# Designing a minibinder against RihA

The target was the bacterial pyrimidine-specific ribonucleoside hydrolase RihA.

Target sequence: MATPLIHQTDLFRPHNDPDDHFDLAVVYALALQGKIDLRGIVIDRPPPKFDGDPDVAAIAQLNHITGLTVPAVVGSSQPMKSPSDTQPSASPSDKAAVRFVLDTLRQSRQRVAITAVGSCRDIALAGKTDPALFARKCAGIYINAGTGSPDPRLAATLEYNVTLDPAAYRALFELPCPIYWLPCFEDYEGEWRVKRHGTYWRFPQEGVLPALSPRMQNFFLYMFERLRETDWLRYLYRQPDAPLIHRYSQQERNMWSVASFLHVAGLTVTVDGEVVPLKAAGGSAVYTFQPVRISCNENAVTTWQPDPRSTNRHMFMVRDVERYQEAMTKALRTLLTVLP

Starting binder sequence: MSKKFIKVLLQQVPLSKKSKERLVDALIDIDDEEDLGEILYRINNVVTSKKFKKDLSQLDDLIEFVKKKLKERGLEDKEEKIVKEIKKVLIKLI

In silico complex, binder last:
């Protein structure tokens, strides 16, 4: 049976890097193939000027393309005041995402996996509100945030998602459920290449965009062009603008995720870029989740150490630094070309 | 807008520390958070372009957008300085 998944995302933030659109498309591709049971999207609520309306439109576009009926719920408007904060005085609308997460866990026959590529806020609030429920019904929280360097000077640099709600990030590591930590990078001011302790890779959009269906090309063009047309569903059926596809194909794209969704689906990527069952990959997997001990201090700085006895704390690590980027790019293309 | 905030927004743009510091200084007078986000998106488009010196269209789009926003916000007196610093950082990277 496919694992139930709640996916938390922040598709539109001030700097508006579209990597989360590629992430969401992968999540939908896996759901369309029946590799995951996608129960809902939690929208990490942006500052008021960047409200969640564009996020809702992007999710509706993917529901329309795939025919899936995935609900979307906008998260809490306020950062957590501390790792113990459950925001008990928040309005009903600010509690809607927490209620959705808790109800989904309660009602599911299977344990529910949770992936977070945003601030972690609503997942942390839900877990702190009912930690016993998370112990029983959460299959694991995949945290795509933080800095993974073993060098304490570099680890002290807070990664972007951490800075959005440091208390929420800290709170997740206290929850009584499996944690899969996927740090984004090691050194944001150094050399921009694949590192062992970070998910970062960079792909040429030429390897992906031209291969997509016309509707998926228009999904990405709508975002890349920052369109605000009221007919945003009908836009998907227009003839894609070939000059624009060519123009955007001349760009490379930073990516920070994908491995978490595959792991939820029981899948991985080989050094040759093939998406395979995790159990069949053996030594050919291009990345791994290693058992670790994780600490997150008062300043939201994460440290870790290998711990082969750990059963509930795992860390993403690149196994083959030289093959990771090309392998993940091939896997991304394979996954996204499934979408109609 | 604070230097710390702009620096956080630039974190994941693949530029050196020195280049980021110069962009922070160039963008400090831009007060509108949405304008800043849209400018940073276009900076990212420039930085991630595969067509180095032969295709400056992404840089031209960025500069045109910056000039437009500076006029909208009444910051025309700062245009020459801001545009010059942005170009100086980005042209040498393309």
């Amino acid at each position: 049976m496919a694992t139930p998944l709640i996916h938390q995302t922040d598709l539109f933030r001030p700097h508006n890097d579209p990597d989360d659109h590629f992430d969401l498309a992968v999540v939908y591709a896996l759901a369309l193939q029946g590799k995951i049971d996608l129960r809902g999207i939690v929208i990490d609520r942006p500052p008021p000027k960047f409200d969640g309306d564009p996020d809702v439109a992007a999710i509706a576009q993917l529901n329309h393309i795939t025919g899936l009926t995935v609900p979307a719920v906008v998260g809490s408007s306020q950062p957590m005041k501390s790792p113990s904060d459950t925001q008990p005085s928040a309005s009903p609308s600010d509690k809607a995402a927490v209620r959705f997460v808790l109800d989904t866990l309660r009602q599911s026959r299977q344990r529910v996996a949770i992936t977070a590529v945003g601030s972690c806020r609503d997942i942390a609030l839900a877990g702190k509100t009912d930690p016993a429920l998370f112990a029983r019904k959460c299959a694991g929280i995949y945290i795509n945030a933080g800095t993974g360097s073993p060098d304490p000077r570099l680890a002290a640099t807070l990664e972007y998602n951490v800075t959005l709600d440091p208390a929420a990030y800290r709170a997740l590591f206290e929850l009584p459920c499996p944690i899969y930590w996927l740090p984004c990078f090691e050194d944001y001011e150094g050399e921009w290449r694949v590192k062992r302790h970070g998910t970062y890779w960079r792909f040429p959009q030429e390897g992906v965009l031209p291969a997509l269906s016309p509707r998926m090309q228009n999904f990405f063009l709508y975002m890349f062009e920052r369109l605000r047309e009221t007919d945003w569903l009908r836009y998907l059926y227009r003839q894609p603008d070939a000059p624009l596809i060519h123009r955007y194909s001349q760009q490379e794209r930073n990516m920070w995720s994908v491995a978490s969704f595959l792991h939820v689906a029981g899948l991985t990527v080989t050094v040759d870029g093939e998406v395979v069952p995790l159990k069949a990959a053996g030594g050919s997997a291009v990345y791994t989740f290693q058992p670790v001990r994780i600490s997150c201090n008062e300043n939201a700085v994460t440290t870790w150490q290998p711990d082969p006895r750990s059963t509930n704390r795992h860390m993403f690590m690149v196994r083959d630094v030289e093959r990771y980027q090309e392998a993940m790019t091939k896997a991304l293309r394979t996954l996204l070309t499934v979408l109609p | 807008m604070s230097k710390k905030f702009i620096k956080v927004l630039l974190q994941q743009v693949p530029l050196s520390k020195k280049s980021k510091e110069r962009l922070v200084d160039a963008l400090i007078d831009i007060d509108d958070e949405e304008d800043l986000g849209e400018i940073l998106y276009r900076i990212n488009n420039v930085v991630t372009s595969k067509k180095f010196k032969k295709d400056l269209s992404q840089l031209d789009d960025l500069i045109e957008f910056v000039k437009k926003k500076l006029k909208e916000r009444g910051l025309e007196d700062k245009e020459e300085k801001i545009v010059k610093e942005i170009k100086k950082v980005l042209i040498k990277l393309i």

All structures and binding outcomes described here were computed, and none was tested by experiment.

1. The first round changed binder Asp32 to Glu and Ser49 to Leu. Both sat in loops, Asp32 grazing target Lys49 and Ser49 grazing target Gln250 and Gln251. Predicted binding was greatly reduced, and the starting design remained the template. The variant could not be placed reliably on RihA. A bulky leucine may have suited the polar surroundings poorly, but its effect was not isolated.

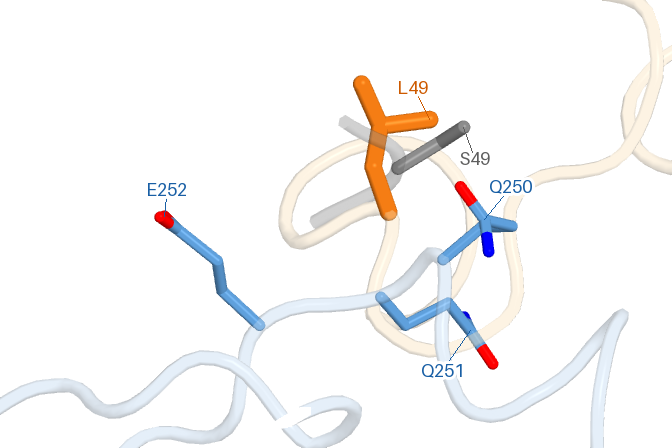
Ser49 to Leu, overlaid on the template's pose near target Gln250, Gln251 and Glu252, with the old side chain gray, the new one orange and target residues blue. Throughout, dashed lines are the polar contacts of just the one model drawn; the text follows the consensus of the predictions, so the two can differ.

2. Binder Gln12 to Gly, Pro14 to Asn and Leu56 to Pro came together. Gln12, in helix 1, hydrogen-bonded to target Glu159 and Asn254 and touched Trp256. Loop residue Pro14 rested on target Trp192, while Leu56, in helix 4, had no lasting contact. Predicted binding was essentially unchanged, and the template was kept. Gly12 retained the backbone bond to target Asn254 and Asn14 still met target Trp192, which may explain the tolerance.

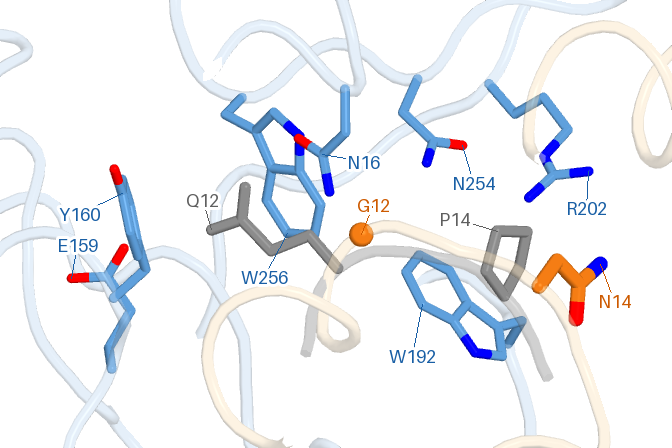
Gln12 to Gly and Pro14 to Asn, with target residues including Glu159, Trp192, Asn254 and Trp256.

3. Binder Pro14 to Asn and Leu56 to Pro were repeated with Gly37 to Asn. Pro14 lay against target Trp192, Leu56 had no steady partner, and Gly37, in helix 3, brushed target Pro14, His15 and Asn16. The variant ranked better and became the template. Asn14 kept the contact with target Trp192 and added hydrogen bonds to Tyr200, Arg202 and Asn254. Asn37 settled against target Pro14, while Pro56 made no lasting contact. An amide can donate and accept hydrogen bonds, which plausibly suited position 14. However, Asn14 had not formed these bonds in round 2, so its value probably depended on the surrounding sequence.

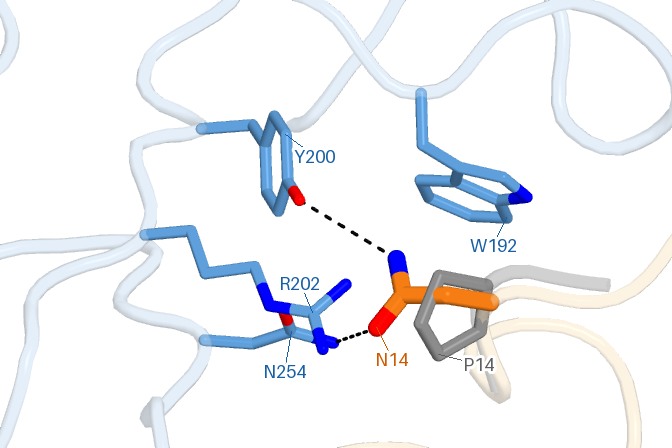
Pro14 to Asn, with target Trp192, Tyr200, Arg202 and Asn254.

4. This round changed binder Leu9 to Val and Lys50 to Tyr. Leu9, in helix 1, lightly touched target Asn16 and Tyr160. Loop residue Lys50 formed a salt bridge with target Glu206, shared a backbone hydrogen bond with Gln250 and lay against Gln250 and Glu252. The calculation strongly disfavored the pair. Val9 still grazed target Asn16, but Tyr50 held no steady contact, and binder Gln11 and Gln12 lost their contacts with target Glu159. Removing the positive charge was a likely cause, although valine may also have unsettled helix 1.

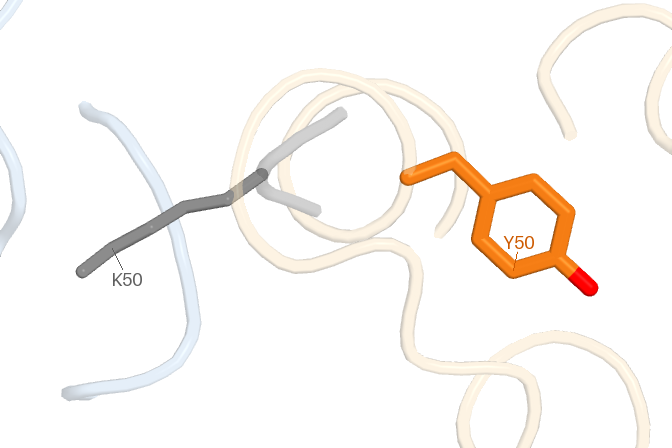
Lys50 to Tyr, with the old binder overlaid on the new pose and no target residue near enough to draw.

5. Binder Gln12 to Gly was combined with Asn37 to Thr and Asn45 to Leu. Gln12 contacted target Glu159, Asn254 and Trp256. In helix 3, Asn37 touched target Pro14 and the Asn45 backbone bonded to target Gln251. The variant ranked far worse. Leu45 kept the backbone bond, but Gly12 and Thr37 made only glancing contacts, and binder Asn14 lost its bonds to target Tyr200 and Asn254. Since Gly12 had been tolerated in round 2, the likelier causes were threonine, which fits helices poorly, the nonpolar leucine, or the combination.

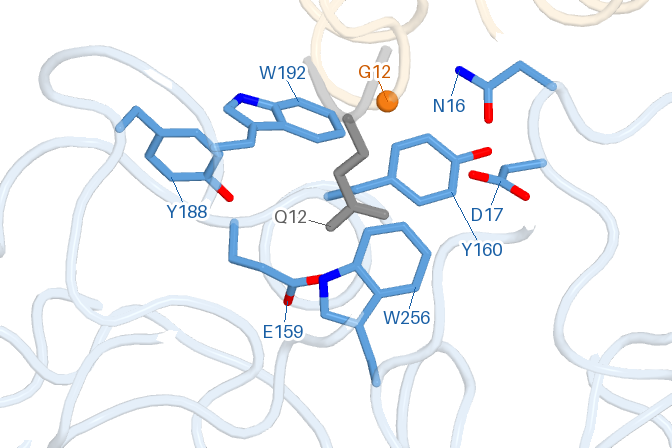
Gln12 to Gly, with target residues including Asn16, Asp17, Glu159 and Trp192.

6. The next mutations were binder Gln11 to Glu and Phe65 to Gly. Gln11, in helix 1, hydrogen-bonded to the backbone of target Leu158 and Tyr160 and rested against Glu159 and Tyr188. Phe65, in helix 4, had no steady target contact. Predicted binding was sharply reduced, and no dependable pose emerged. Glutamate lacks the amide's hydrogen-bond donor and might be repelled by target Glu159. Replacing a large helical residue with glycine could equally have weakened the binder's fold.

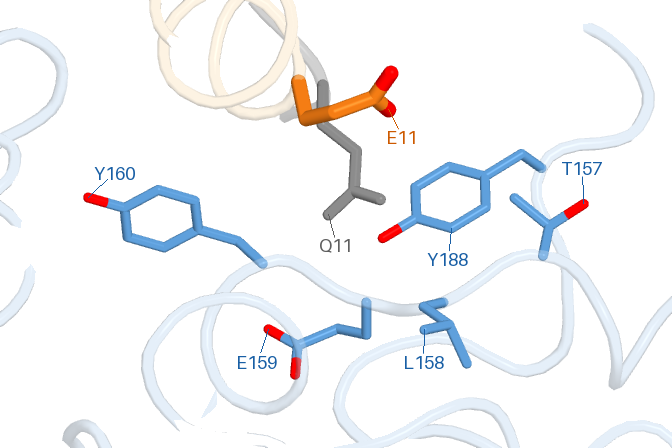
Gln11 to Glu, with target Thr157, Leu158, Glu159, Tyr160 and Tyr188.

7. This round changed binder Asn14 to Pro, Lys17 to Pro and Glu38 to Leu. Asn14 bonded to target Tyr200, Arg202 and Asn254. Lys17, in helix 2, formed a salt bridge with target Glu189, as did Glu38, in helix 3, with target Arg226. The variant ranked far worse, and its placement was uncertain. The starting design had accommodated Pro14, so the loss of charged partners, or a proline in helix 2, probably contributed.

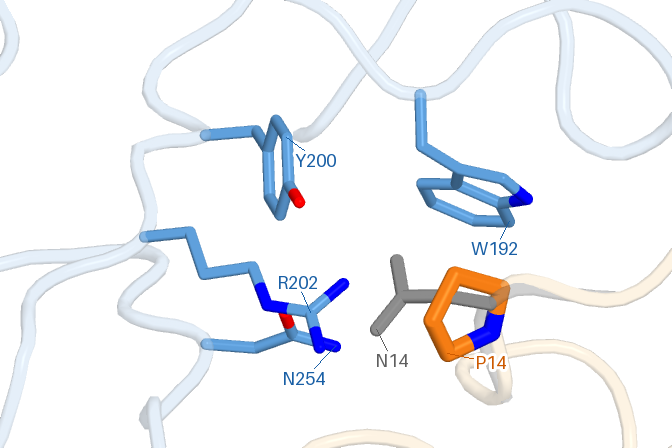
Asn14 to Pro, overlaid on the template's pose beside target Trp192, Tyr200, Arg202 and Asn254.

8. Binder Asn14 to Val and Lys17 to Ile again altered the residues facing the polar patch beside target Trp192 and the charge of target Glu189. The result was heavily disfavored by the calculation, which found no reliable arrangement for the complex. Neither new side chain can form hydrogen bonds or salt bridges, suggesting that hydrophobic bulk was a poor substitute at one or both sites.

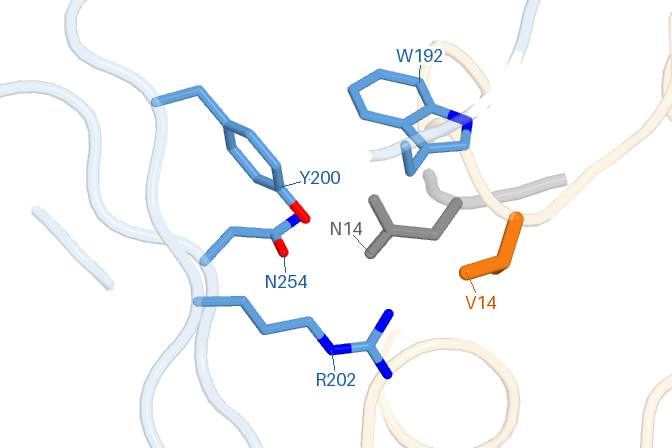
Asn14 to Val, overlaid on the template's pose beside target Trp192, Tyr200, Arg202 and Asn254.

9. Binder Gln12 to Gly was paired with Gln58 to Met. Gln12 contacted target Glu159, Asn254 and Trp256, while Gln58, in helix 4, skimmed target Arg247 and Gln251. Predicted binding was about unchanged, and the template stayed. Met58 had no lasting contact, and Gly12 preserved the backbone bond to target Asn254. As in round 2, the backbone at position 12 seemed to matter more than the side chain.

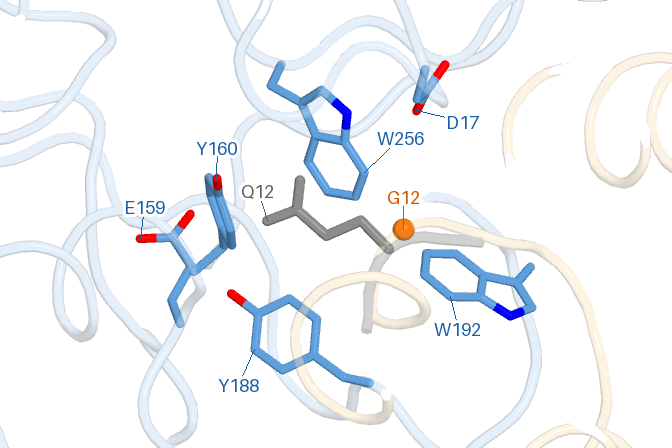
Gln12 to Gly, with target residues including Asp17, Glu159, Tyr160 and Trp256.

10. Binder Val47 to Ala and Lys51 to Ala shortened two side chains. Val47, in helix 3, grazed target Arg202, and loop residue Lys51 had no steady contact in the template. Predicted binding improved, and this variant became the template. Ala47 made no lasting contact, while Ala51 nestled against target Gln250. Farther away, binder Val8 gained contact with target Thr163, binder Gln12 met target Asp17, and the binder's Leu15 backbone bonded to target Trp192, although hydrogen bonds to target Glu159 and Asn16 were lost. The smaller residues may have let the binder settle differently, but neither could be credited alone.

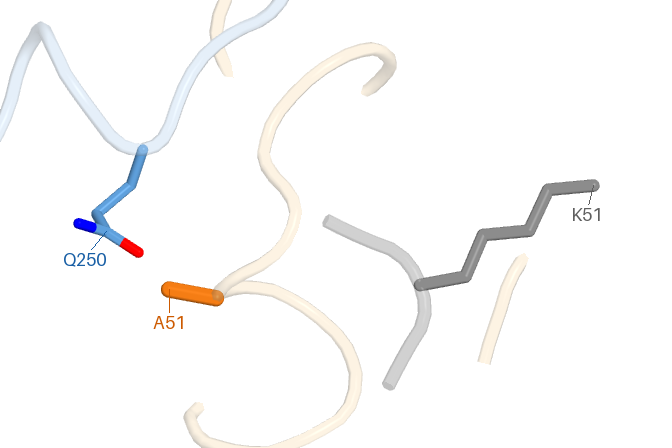
Lys51 to Ala beside target Gln250, with the old binder overlaid on the new pose.

11. This round changed binder Val13 to Phe, Glu34 to Gln and Leu40 to Asn. Loop residue Val13 brushed target Trp192. In helix 3, Glu34 formed a salt bridge with target Arg228 and Leu40 leaned on target Asn16. The variant ranked far worse and could not be positioned with confidence. Crowding by phenylalanine, the missing negative charge and the loss of leucine's nonpolar surface were all possible causes.

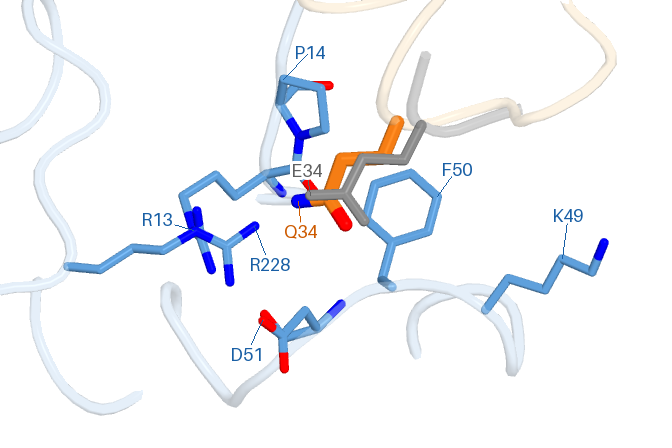
Glu34 to Gln, overlaid on the template's pose near target residues including Lys49, Phe50 and Arg228.

12. Binder Lys7 to Arg accompanied Ala51 to Tyr. Lys7, in helix 1, formed a salt bridge with target Glu189, and Ala51 touched target Gln250. Predicted binding was reduced. Tyr51 still met target Gln250, but Arg7 had no steady partner. The lost salt bridge offered a plausible explanation, since keeping the charge had not preserved the interaction, though tyrosine's bulk may also have counted.

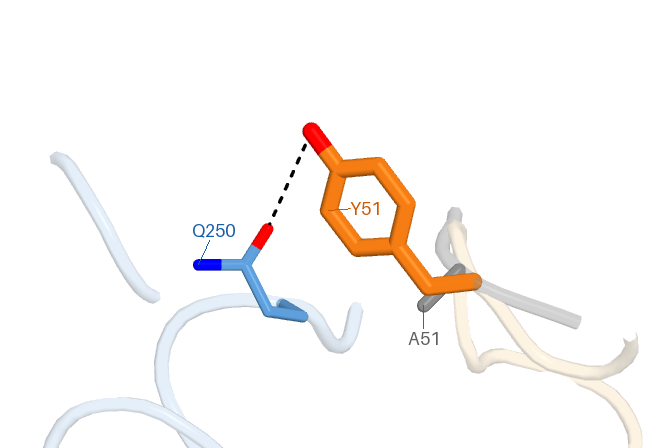
Ala51 to Tyr beside target Gln250.

13. Binder Gln11 to Glu, Lys17 to Glu and Arg42 to Lys were introduced together. Gln11 bonded to the backbone of target Leu158 and Tyr160, Lys17 paired with target Glu189, and Arg42, in helix 3, lightly touched target Arg226. The calculation strongly disfavored the variant and gave no trustworthy pose. Placing new negative charges near target Glu159 and Glu189 probably caused repulsion, a reading consistent with round 6.

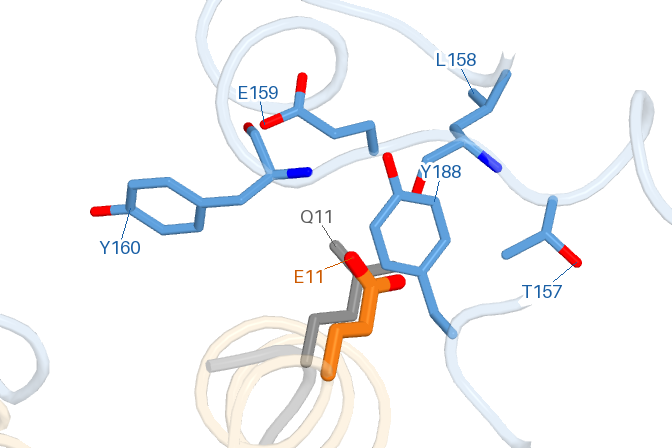
Gln11 to Glu, overlaid on the template's pose near target Thr157, Leu158, Glu159, Tyr160 and Tyr188.

14. Binder Glu38 to Leu and Tyr41 to Phe both altered helix 3. Glu38 formed a salt bridge with target Arg226. Tyr41 lay against target His15, Asn16, Pro18, Phe224 and Arg226 and hydrogen-bonded to the Phe224 backbone. Predicted binding was greatly reduced, with no reliable model of the new contacts. The mutations removed a carboxylate and a hydroxyl, suggesting that this patch needed at least one of those polar groups.

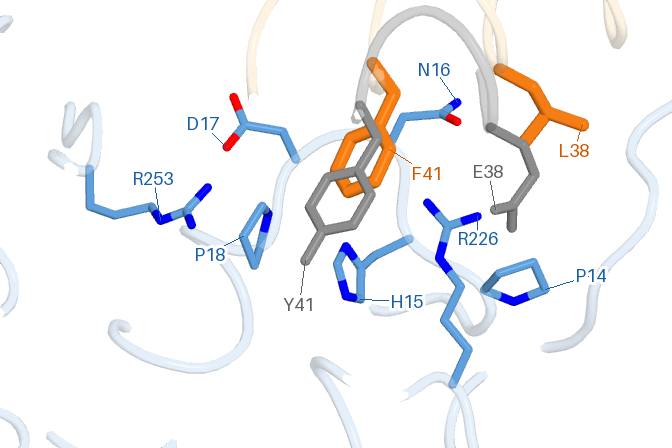
Tyr41 to Phe and Glu38 to Leu, with target residues including His15, Asn16, Pro18 and Arg226.

The best design was the template from round 10, which carried Pro14 to Asn, Gly37 to Asn, Val47 to Ala, Lys51 to Ala and Leu56 to Pro. It ranked far better than the starting binder, and its interface was predicted with confidence.

Final binder sequence: MSKKFIKVLLQQVNLSKKSKERLVDALIDIDDEEDLNEILYRINNVATSKAFKKDPSQLDDLIEFVKKKLKERGLEDKEEKIVKEIKKVLIKLI

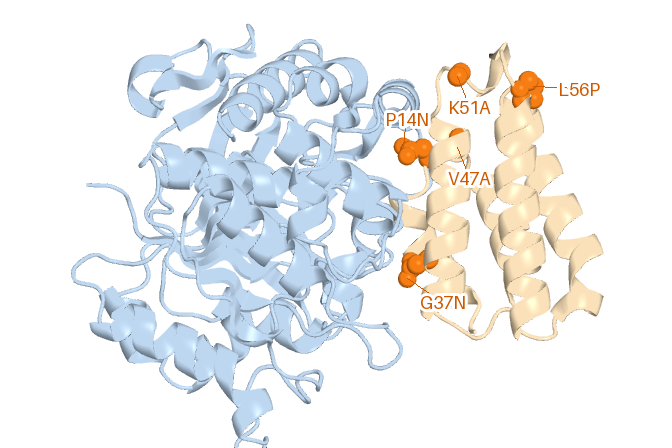
The final complex, with the target pale blue, the binder pale orange and side chains that differ from the start shown as orange spheres.

The predictions favored a binder that matched RihA's charges and hydrogen-bonding groups. Binder Lys7 and Lys17 faced target Glu189, binder Lys50 faced target Glu206, and binder Glu34 and Glu38 faced target Arg228 and Arg226, respectively. Neutral amides suited binder position 11, against the backbone of target Leu158 and Tyr160, and position 14, beside target Trp192, Tyr200, Arg202 and Asn254. Close packing came from binder Val8 and Leu9 against target Tyr160, and from binder Asn37, Leu40 and Tyr41 along the target loop from Pro14 to Pro18, with the tyrosine also bonding to target Phe224. Alanines at binder positions 47 and 51 were favored together, while position 12 appeared to act mainly through its backbone.

The predictions disfavored variants that removed salt bridges, put acidic residues at binder positions 11 or 17, or exchanged polar interface groups for hydrophobic ones. Because every round combined mutations, the preference at any single position remained an inference.